# Reading a RepL minibinder interface, edit by edit

This site on RepL, a replication/maintenance protein from Streptomyces, posed a mixed chemical problem. Exposed aromatic and aliphatic side chains lay among acids, arginines and loop backbone, so a binder had to cover greasy surface while accommodating polar groups that would otherwise face water.

Target sequence: MATSTAFIGGAYSMDSTAFLLWAAQRYAAPDERFVAVVLLALIGSQEIGGHITRTQQELGQHLGYSRAHVAWAMALLMEDGVLRRVRRGVYQLVPSAVLRGGVRPSDSATPRELARRAARVHQLDLLKEILDDEDAPEAFRAMAQVDARLPDGPRRMPGHGEARA

Starting design, a helical minibinder of 83 residues: MSKEKRVALLSKLSPEQKEIFFLRQVRYIRGLEDPEAKSRGIELIMAFDDIINPDGDEERLQKLYEDYYDAMMLLEAAVKRAQ

Folding the sequences together gives this model.
Amino acid sequence: MATSTAFIGGAYSMDSTAFLLWAAQRYAAPDERFVAVVLLALIGSQEIGGHITRTQQELGQHLGYSRAHVAWAMALLMEDGVLRRVRRGVYQLVPSAVLRGGVRPSDSATPRELARRAARVHQLDLLKEILDDEDAPEAFRAMAQVDARLPDGPRRMPGHGEARA
Amino acid sequence: MSKEKRVALLSKLSPEQKEIFFLRQVRYIRGLEDPEAKSRGIELIMAFDDIINPDGDEERLQKLYEDYYDAMMLLEAAVKRAQ
């Protein structure tokens, strides 16, 4: 990335203003504001392509947060579709995380998407079968009942394209 | 099923299934109100993250699954105390 004389340190981040507004609203509550702080640290420390190479401990040391706080913030960002695990030990700010628009594929699924959905449902059934027995801890069984899918990207953002809530 | 059998089955989950289960756990823990239970849930997530991203041989991995299960029992105890 070429150095710019307009920026402190020469480096910069290109971010969607819609994403920034969404994130500010999403994490505004007092018990989740630390997520916004961690998000800023991730954006500021990302390498080209959005990849994160700093460890959770290093981020915590930088922010004055425990490793547990950073881990939880990153987990929430992943649950919200802002951050994804690319491969073992590698996280990425999702490039399209700033943008999610148009008609959802689920509204008019193609045959290929329906087959992919069926495969995911089968895998989820296997997970439920593994976890669903009366000898399992109650918390463990409760987690088996939570319906969660891998996000296709951030949850729908206000004001993006024609997309509606 | 026994703890050992459950751990063995968990280790057979595909990377996608592990990620789905990770997100299920996050959503469950996000809904907890009791501070001790939430703290135990965060520790559980950290332990599971080590399983998704293992950094050792099979002996190390087996230890990670045992630690995860122990964290689950601590979470369950905390949830019960909050009720």

All structures and outcomes here were predicted by computation, and none was measured in the laboratory. Each mutant was made from, and compared with, the best design so far, called the template. Edits always refer to binder positions.

## 1. p.Leu23Trp

Leu23, in the binder's second helix, rested against target Met78, Glu79 and Leu150. The predicted verdict on p.Leu23Trp was a greatly impaired binder. The mutant could not be placed reliably on the target, suggesting that the indole was too large for this space.

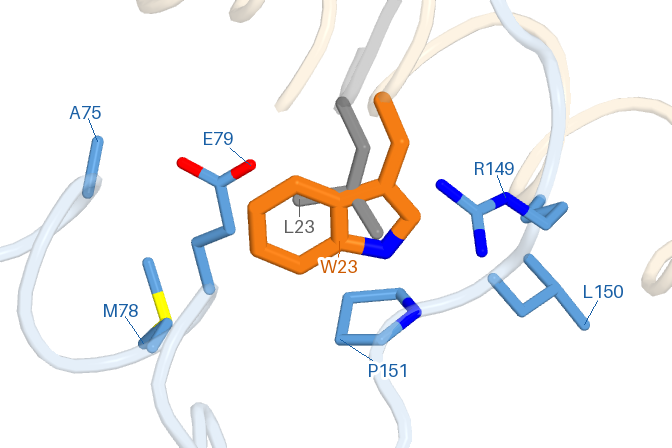
The p.Leu23Trp site, with the old side chain gray, the new one orange, and target residues including Met78, Glu79 and Leu150 blue. Dashes in these pictures mark polar contacts in a single prediction; the text counts only contacts that most of the models share.

## 2. p.Arg30Leu

Binder Arg30, also in helix 2, formed salt bridges with target Glu32, Glu79 and Asp80 and touched Trp72 and Leu76, despite the target's nearby Arg26. Carrying p.Arg30Leu, the binder was predicted to be severely impaired relative to the template. No dependable binding arrangement emerged, probably because leucine left the acidic cluster without its counter-charge.

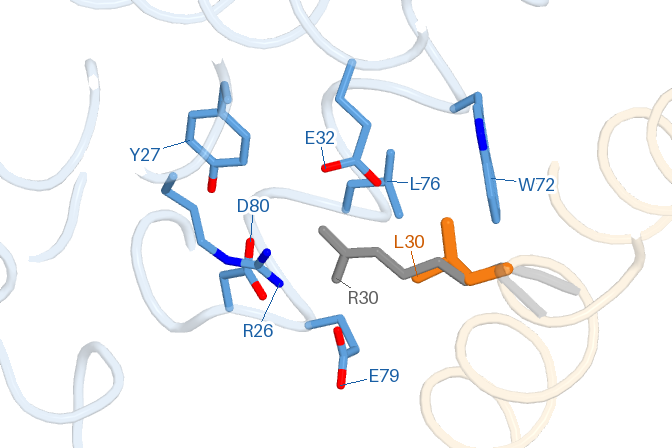
The p.Arg30Leu mutant laid onto the template's pose, near target Glu32, Trp72, Glu79 and Asp80.

## 3. p.Met46Glu

Met46, in binder helix 3, lay against target Arg67, Ala68 and Ala71. The computed binding call for p.Met46Glu was a loss. Glutamate paired with target Arg67 and hydrogen-bonded to the Ala68 backbone, but no longer reached Ala71. The polar gains may not have repaid the cost of stripping water from a carboxylate.

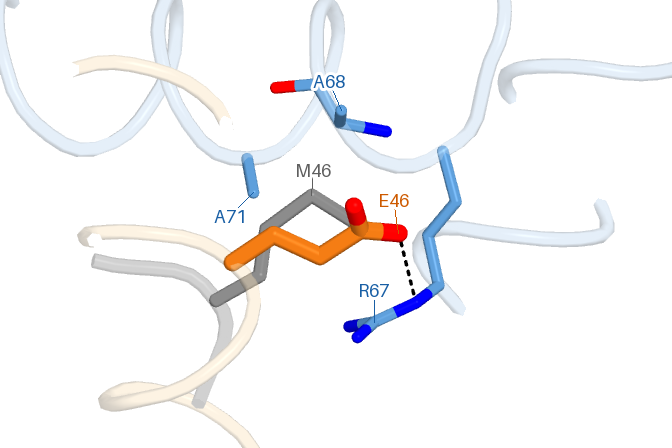
The p.Met46Glu site beside target Arg67, Ala68 and Ala71.

## 4. p.Glu76Asp

Glu76, in binder helix 4, touched target Pro137 and the like-charged Glu138, hydrogen-bonding to the latter's backbone. With p.Glu76Asp, predicted affinity rose, and this mutant became the template. Aspartate kept those contacts and added a hydrogen bond to the target's Ala139 backbone. The like charges remained close, so the likelier benefit was a shorter side chain fitting the loop.

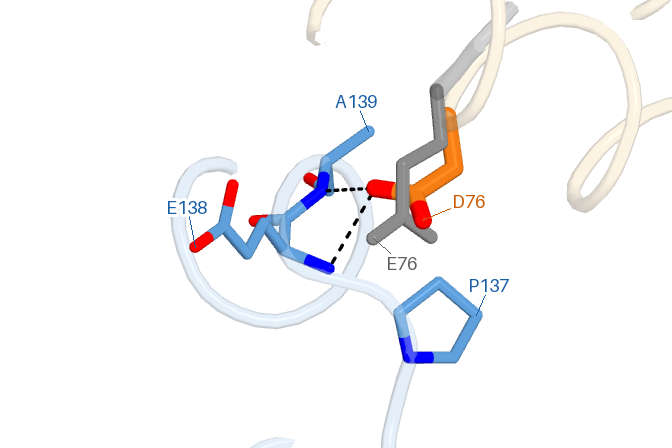
The p.Glu76Asp site beside target Pro137, Glu138 and Ala139.

## 5. p.Phe22Ile

Phe22, in binder helix 2, covered target Ala75 and Met78. Following p.Phe22Ile, modelled binding was sharply reduced. The complex could no longer be predicted with confidence. A beta-branched side chain may have fitted poorly where the flat ring had lain.

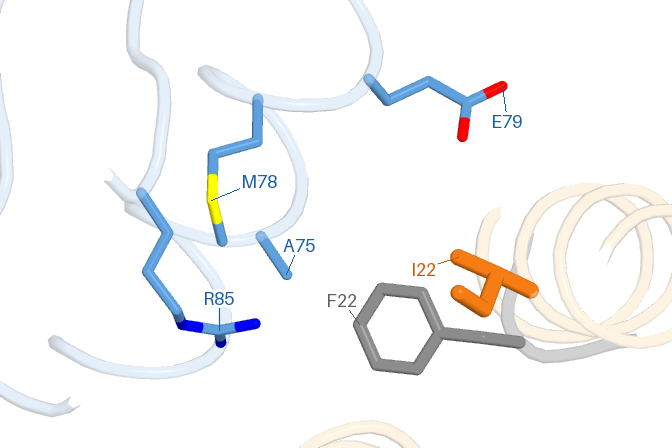
The p.Phe22Ile site with target Ala75, Met78, Glu79 and Arg85.

## 6. p.Ile20Lys/p.Phe22Asn

In the template's helix 2, Ile20 touched target Arg120 and Gln123, while Phe22 met target Ala75 and Met78. The double mutant was predicted to perform worse than the template. Lys20 reached target Leu150, and Asn22 found no lasting partner. Losing the ring plausibly hurt, but the edits were not separated, and the contacts did not explain why this pair cost less than isoleucine at 22.

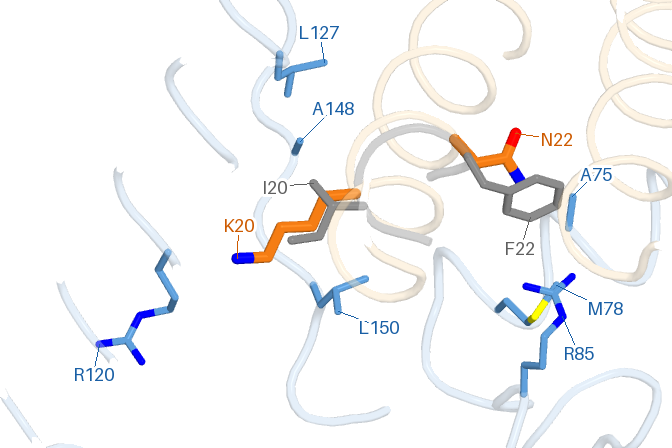
The p.Ile20Lys/p.Phe22Asn sites with target Ala75, Met78, Arg120 and Leu150.

## 7. p.Met1Tyr

The binder's N-terminal Met1 touched target Asp133 and used its backbone to hydrogen-bond with Asp133 and Asp135. The computed verdict on p.Met1Tyr was an impaired binder. Tyrosine kept these contacts and bonded to the target's Glu129 backbone. However, binder Arg6 lost contact with target Ala136 and Phe140, which may have outweighed the addition.

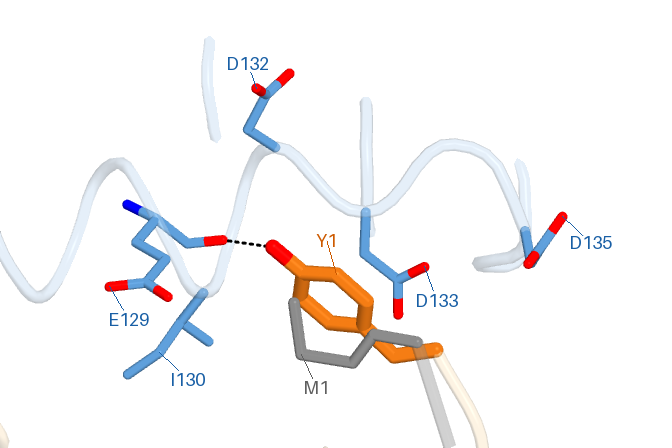
The p.Met1Tyr site near target Glu129, Asp133 and Asp135.

## 8. p.Leu75Tyr

Leu75, in binder helix 4, sat against target Ala139. Carrying p.Leu75Tyr, the binder was expected to bind far more weakly than the template. Tyrosine additionally reached target Met143, while binder Phe21 lost that residue and binder Arg6 lost target Ala136 and Phe140. Crowding was a possible cause, though the contacts did not account for so large a drop.

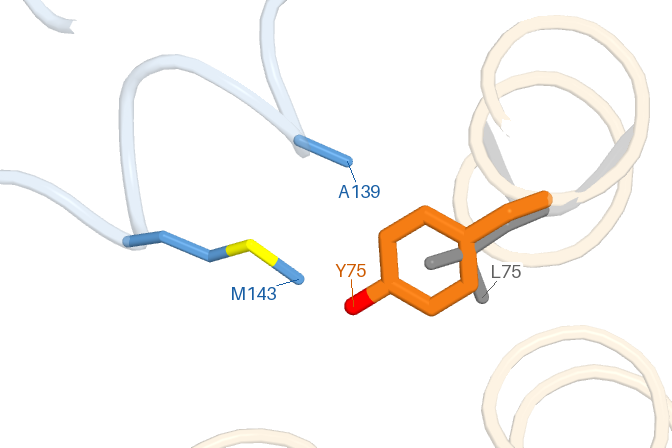
The p.Leu75Tyr site beside target Ala139 and Met143.

## 9. p.Phe21Asn

Phe21, in binder helix 2, nestled among target Leu127, Leu131, Phe140 and Met143. For p.Phe21Asn, the predicted binding call was a loss. Of these partners, asparagine retained only Leu127, presumably being too small and polar to cover the hydrophobic patch.

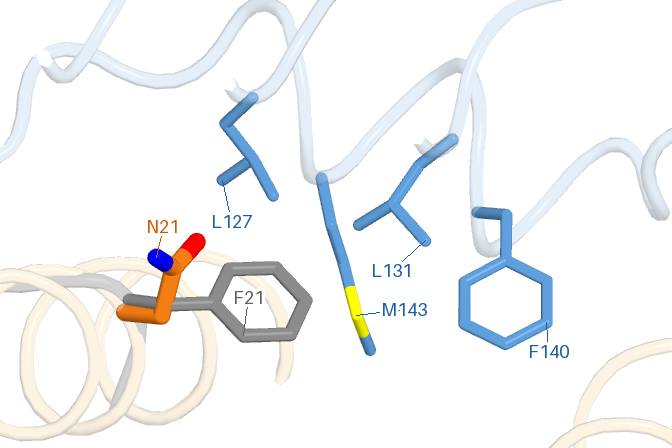
The p.Phe21Asn site among target Leu127, Leu131, Phe140 and Met143.

## 10. p.Pro54Ala/p.Gln83Arg

The backbone of Pro54, in a binder loop, hydrogen-bonded to target Arg88, while the binder's C-terminal Gln83 only grazed target Glu138. Modelled affinity rose for the double mutant, and both edits were carried forward. Ala54 kept the backbone bond, and Arg83 formed a salt bridge with target Glu138. Binder Asp49 and Asp50 also gained polar contacts with target Gln56 and Arg67, respectively. Charge pairing, a freer loop or both could have helped; neither edit was tried alone.

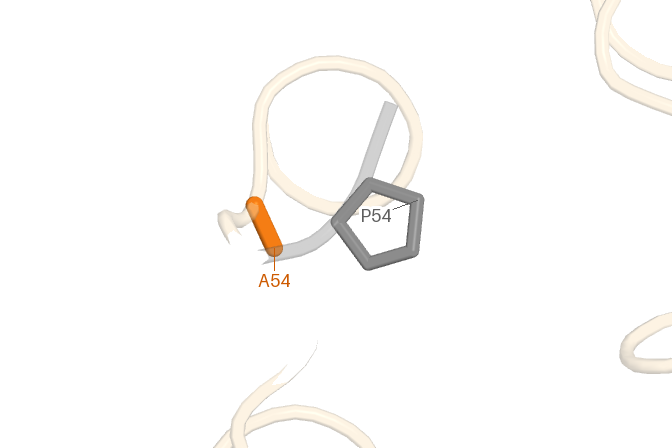
The p.Pro54Ala site, with no target residue near enough to be drawn.

## 11. p.Asp76Asn

Binder Asp76 touched target Pro137 and bonded to the backbone of Glu138 and Ala139. Following p.Asp76Asn, predicted binding was essentially unaltered, and the template kept aspartate. Asparagine preserved the hydrogen bonds without the like-charge pairing. Considered alongside glutamate, this suggested that length mattered more than charge here.

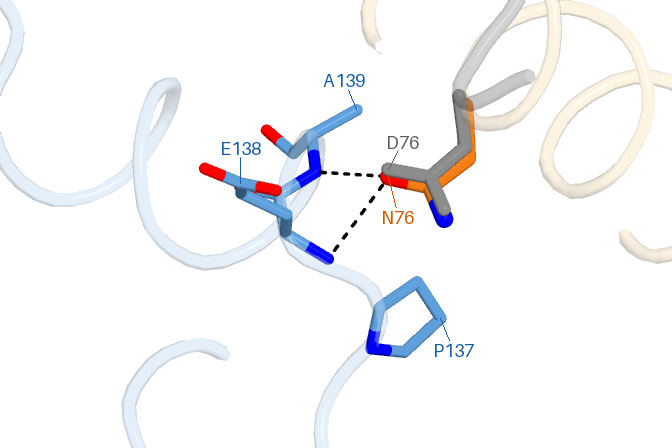
The p.Asp76Asn site beside target Pro137, Glu138 and Ala139.

## 12. p.Arg24Lys

Arg24, in binder helix 2, leaned on target Met143 and Val146. The p.Arg24Lys form was predicted to perform better than the template and replaced it. Lysine touched target Leu127 and Ala148 and hydrogen-bonded to the Val146 backbone. Its slimmer tip may have suited this loop better while preserving the positive charge.

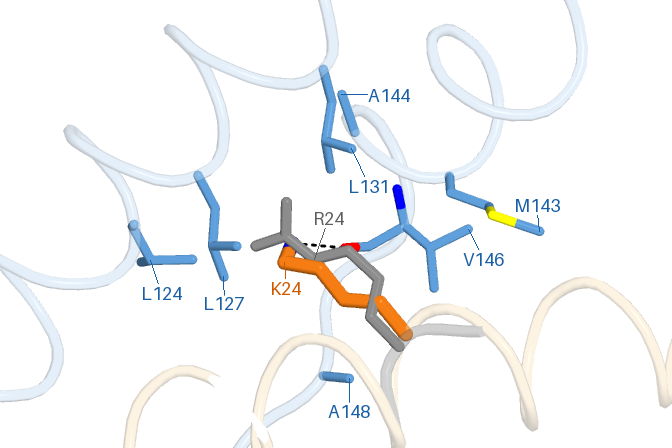
The p.Arg24Lys site with target Leu127, Met143, Val146 and Ala148.

## 13. p.Asp49Gln

Asp49, in binder helix 3, formed a salt bridge with target Arg85 and hydrogen bonds with Gln56 and Tyr91. The modelled verdict on p.Asp49Gln was an impaired binder. Only the bond to target Gln56 survived, and binder Asn53 also lost its bonds to target Arg85 and Tyr91. The short carboxylate appeared to organize a polar network.

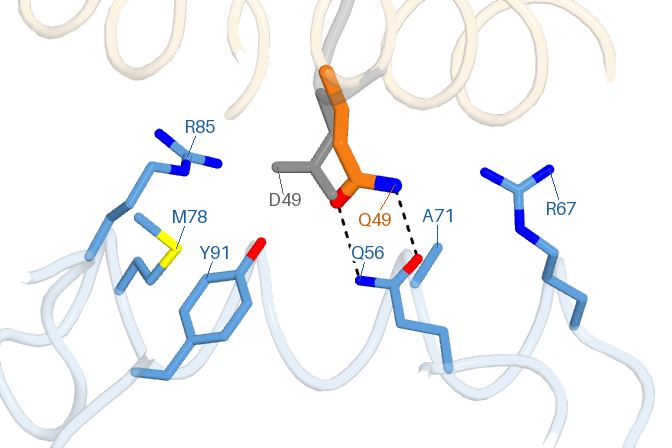
The p.Asp49Gln site with target Gln56, Arg85 and Tyr91.

## 14. p.Met73Tyr

Met73, in binder helix 4, touched target Pro137. Carrying p.Met73Tyr, the binder was about unchanged in predicted binding, so methionine stayed. Tyrosine met the same proline, suggesting that either side chain supplied adequate nonpolar surface.

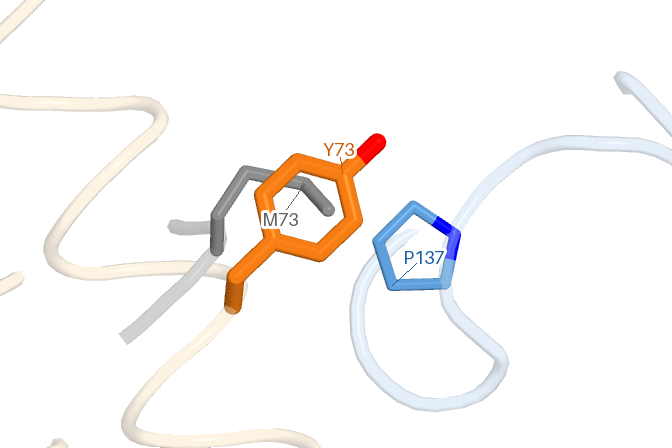
The p.Met73Tyr site beside target Pro137.

## 15. p.Ile42Trp

Ile42, in binder helix 3, contacted target Ala68 and Trp72. The computed binding call for p.Ile42Trp was a large loss. Tryptophan kept target Trp72 but traded Ala68 for His69, and binder Ala54 lost its bond to target Arg88. The added bulk may have shifted the helix and the loop beyond it.

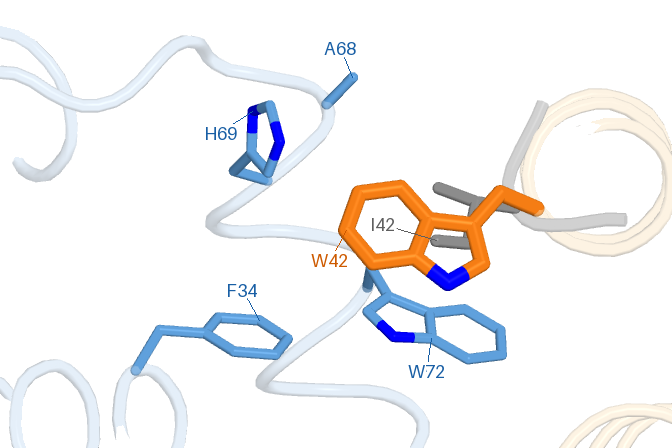
The p.Ile42Trp site with target Phe34, Ala68, His69 and Trp72.

## 16. p.Gln25Leu

Gln25, in binder helix 2, lay against target Met143. With p.Gln25Leu, predicted affinity fell relative to the template. Leucine kept that contact, so there was no clear local explanation. Binder Lys24 changed partners, and binder Met1 and Arg6 lost contacts with target Asp133 and Phe140, respectively, hinting at an indirect effect.

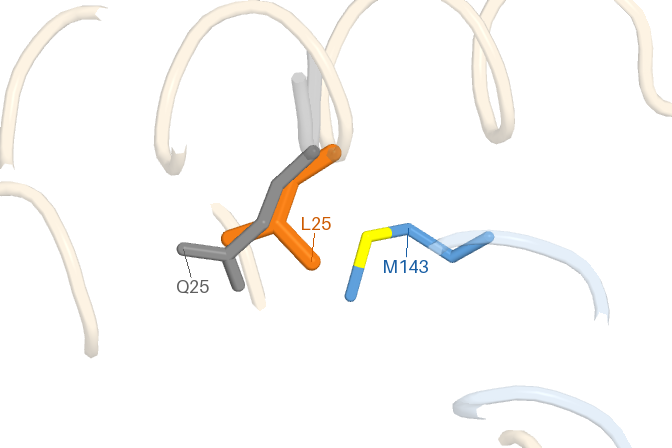
The p.Gln25Leu site beside target Met143.

## The resulting design

The best design was mutant 12, carrying p.Arg24Lys/p.Pro54Ala/p.Glu76Asp/p.Gln83Arg. Its predicted binding was far better than that of the starting design.

Final sequence: MSKEKRVALLSKLSPEQKEIFFLKQVRYIRGLEDPEAKSRGIELIMAFDDIINADGDEERLQKLYEDYYDAMMLLDAAVKRAR

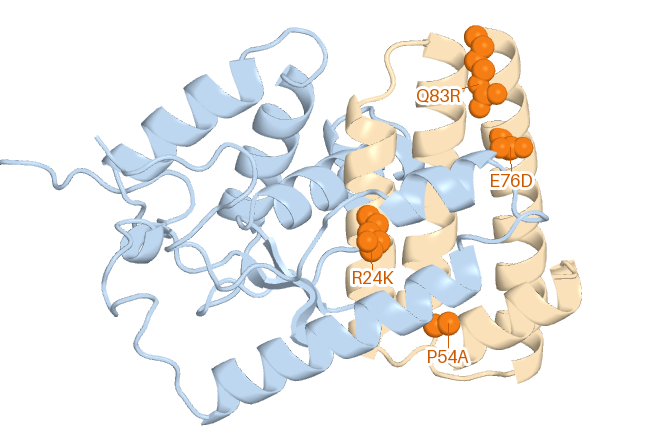
The whole final complex, with the target pale blue, the binder pale orange and side chains that differ from the start as orange spheres.

## What the predictions favored against RepL

The predictions favored closely fitted hydrophobic side chains on the binder: phenylalanine at 21 and 22, leucine at 23 and 75, isoleucine at 42 and methionine at 46. Around these they favored complementary charges, with binder Arg30 facing the target's acidic cluster and binder Asp49 facing target Arg85. The target's loop backbone was best met by lysine at binder position 24 and a short hydrogen-bond acceptor, aspartate or asparagine, at 76. Binder Ala54 and Arg83 were supported only as a pair, and position 73 tolerated tyrosine.

The predictions argued against large aromatics at binder positions 23, 42 and 75, removing the rings at 21 and 22, and neutralizing 30 or 49. They also disfavored tyrosine at 1, leucine at 25 and glutamate at 46, even though each brought new contacts somewhere in the interface.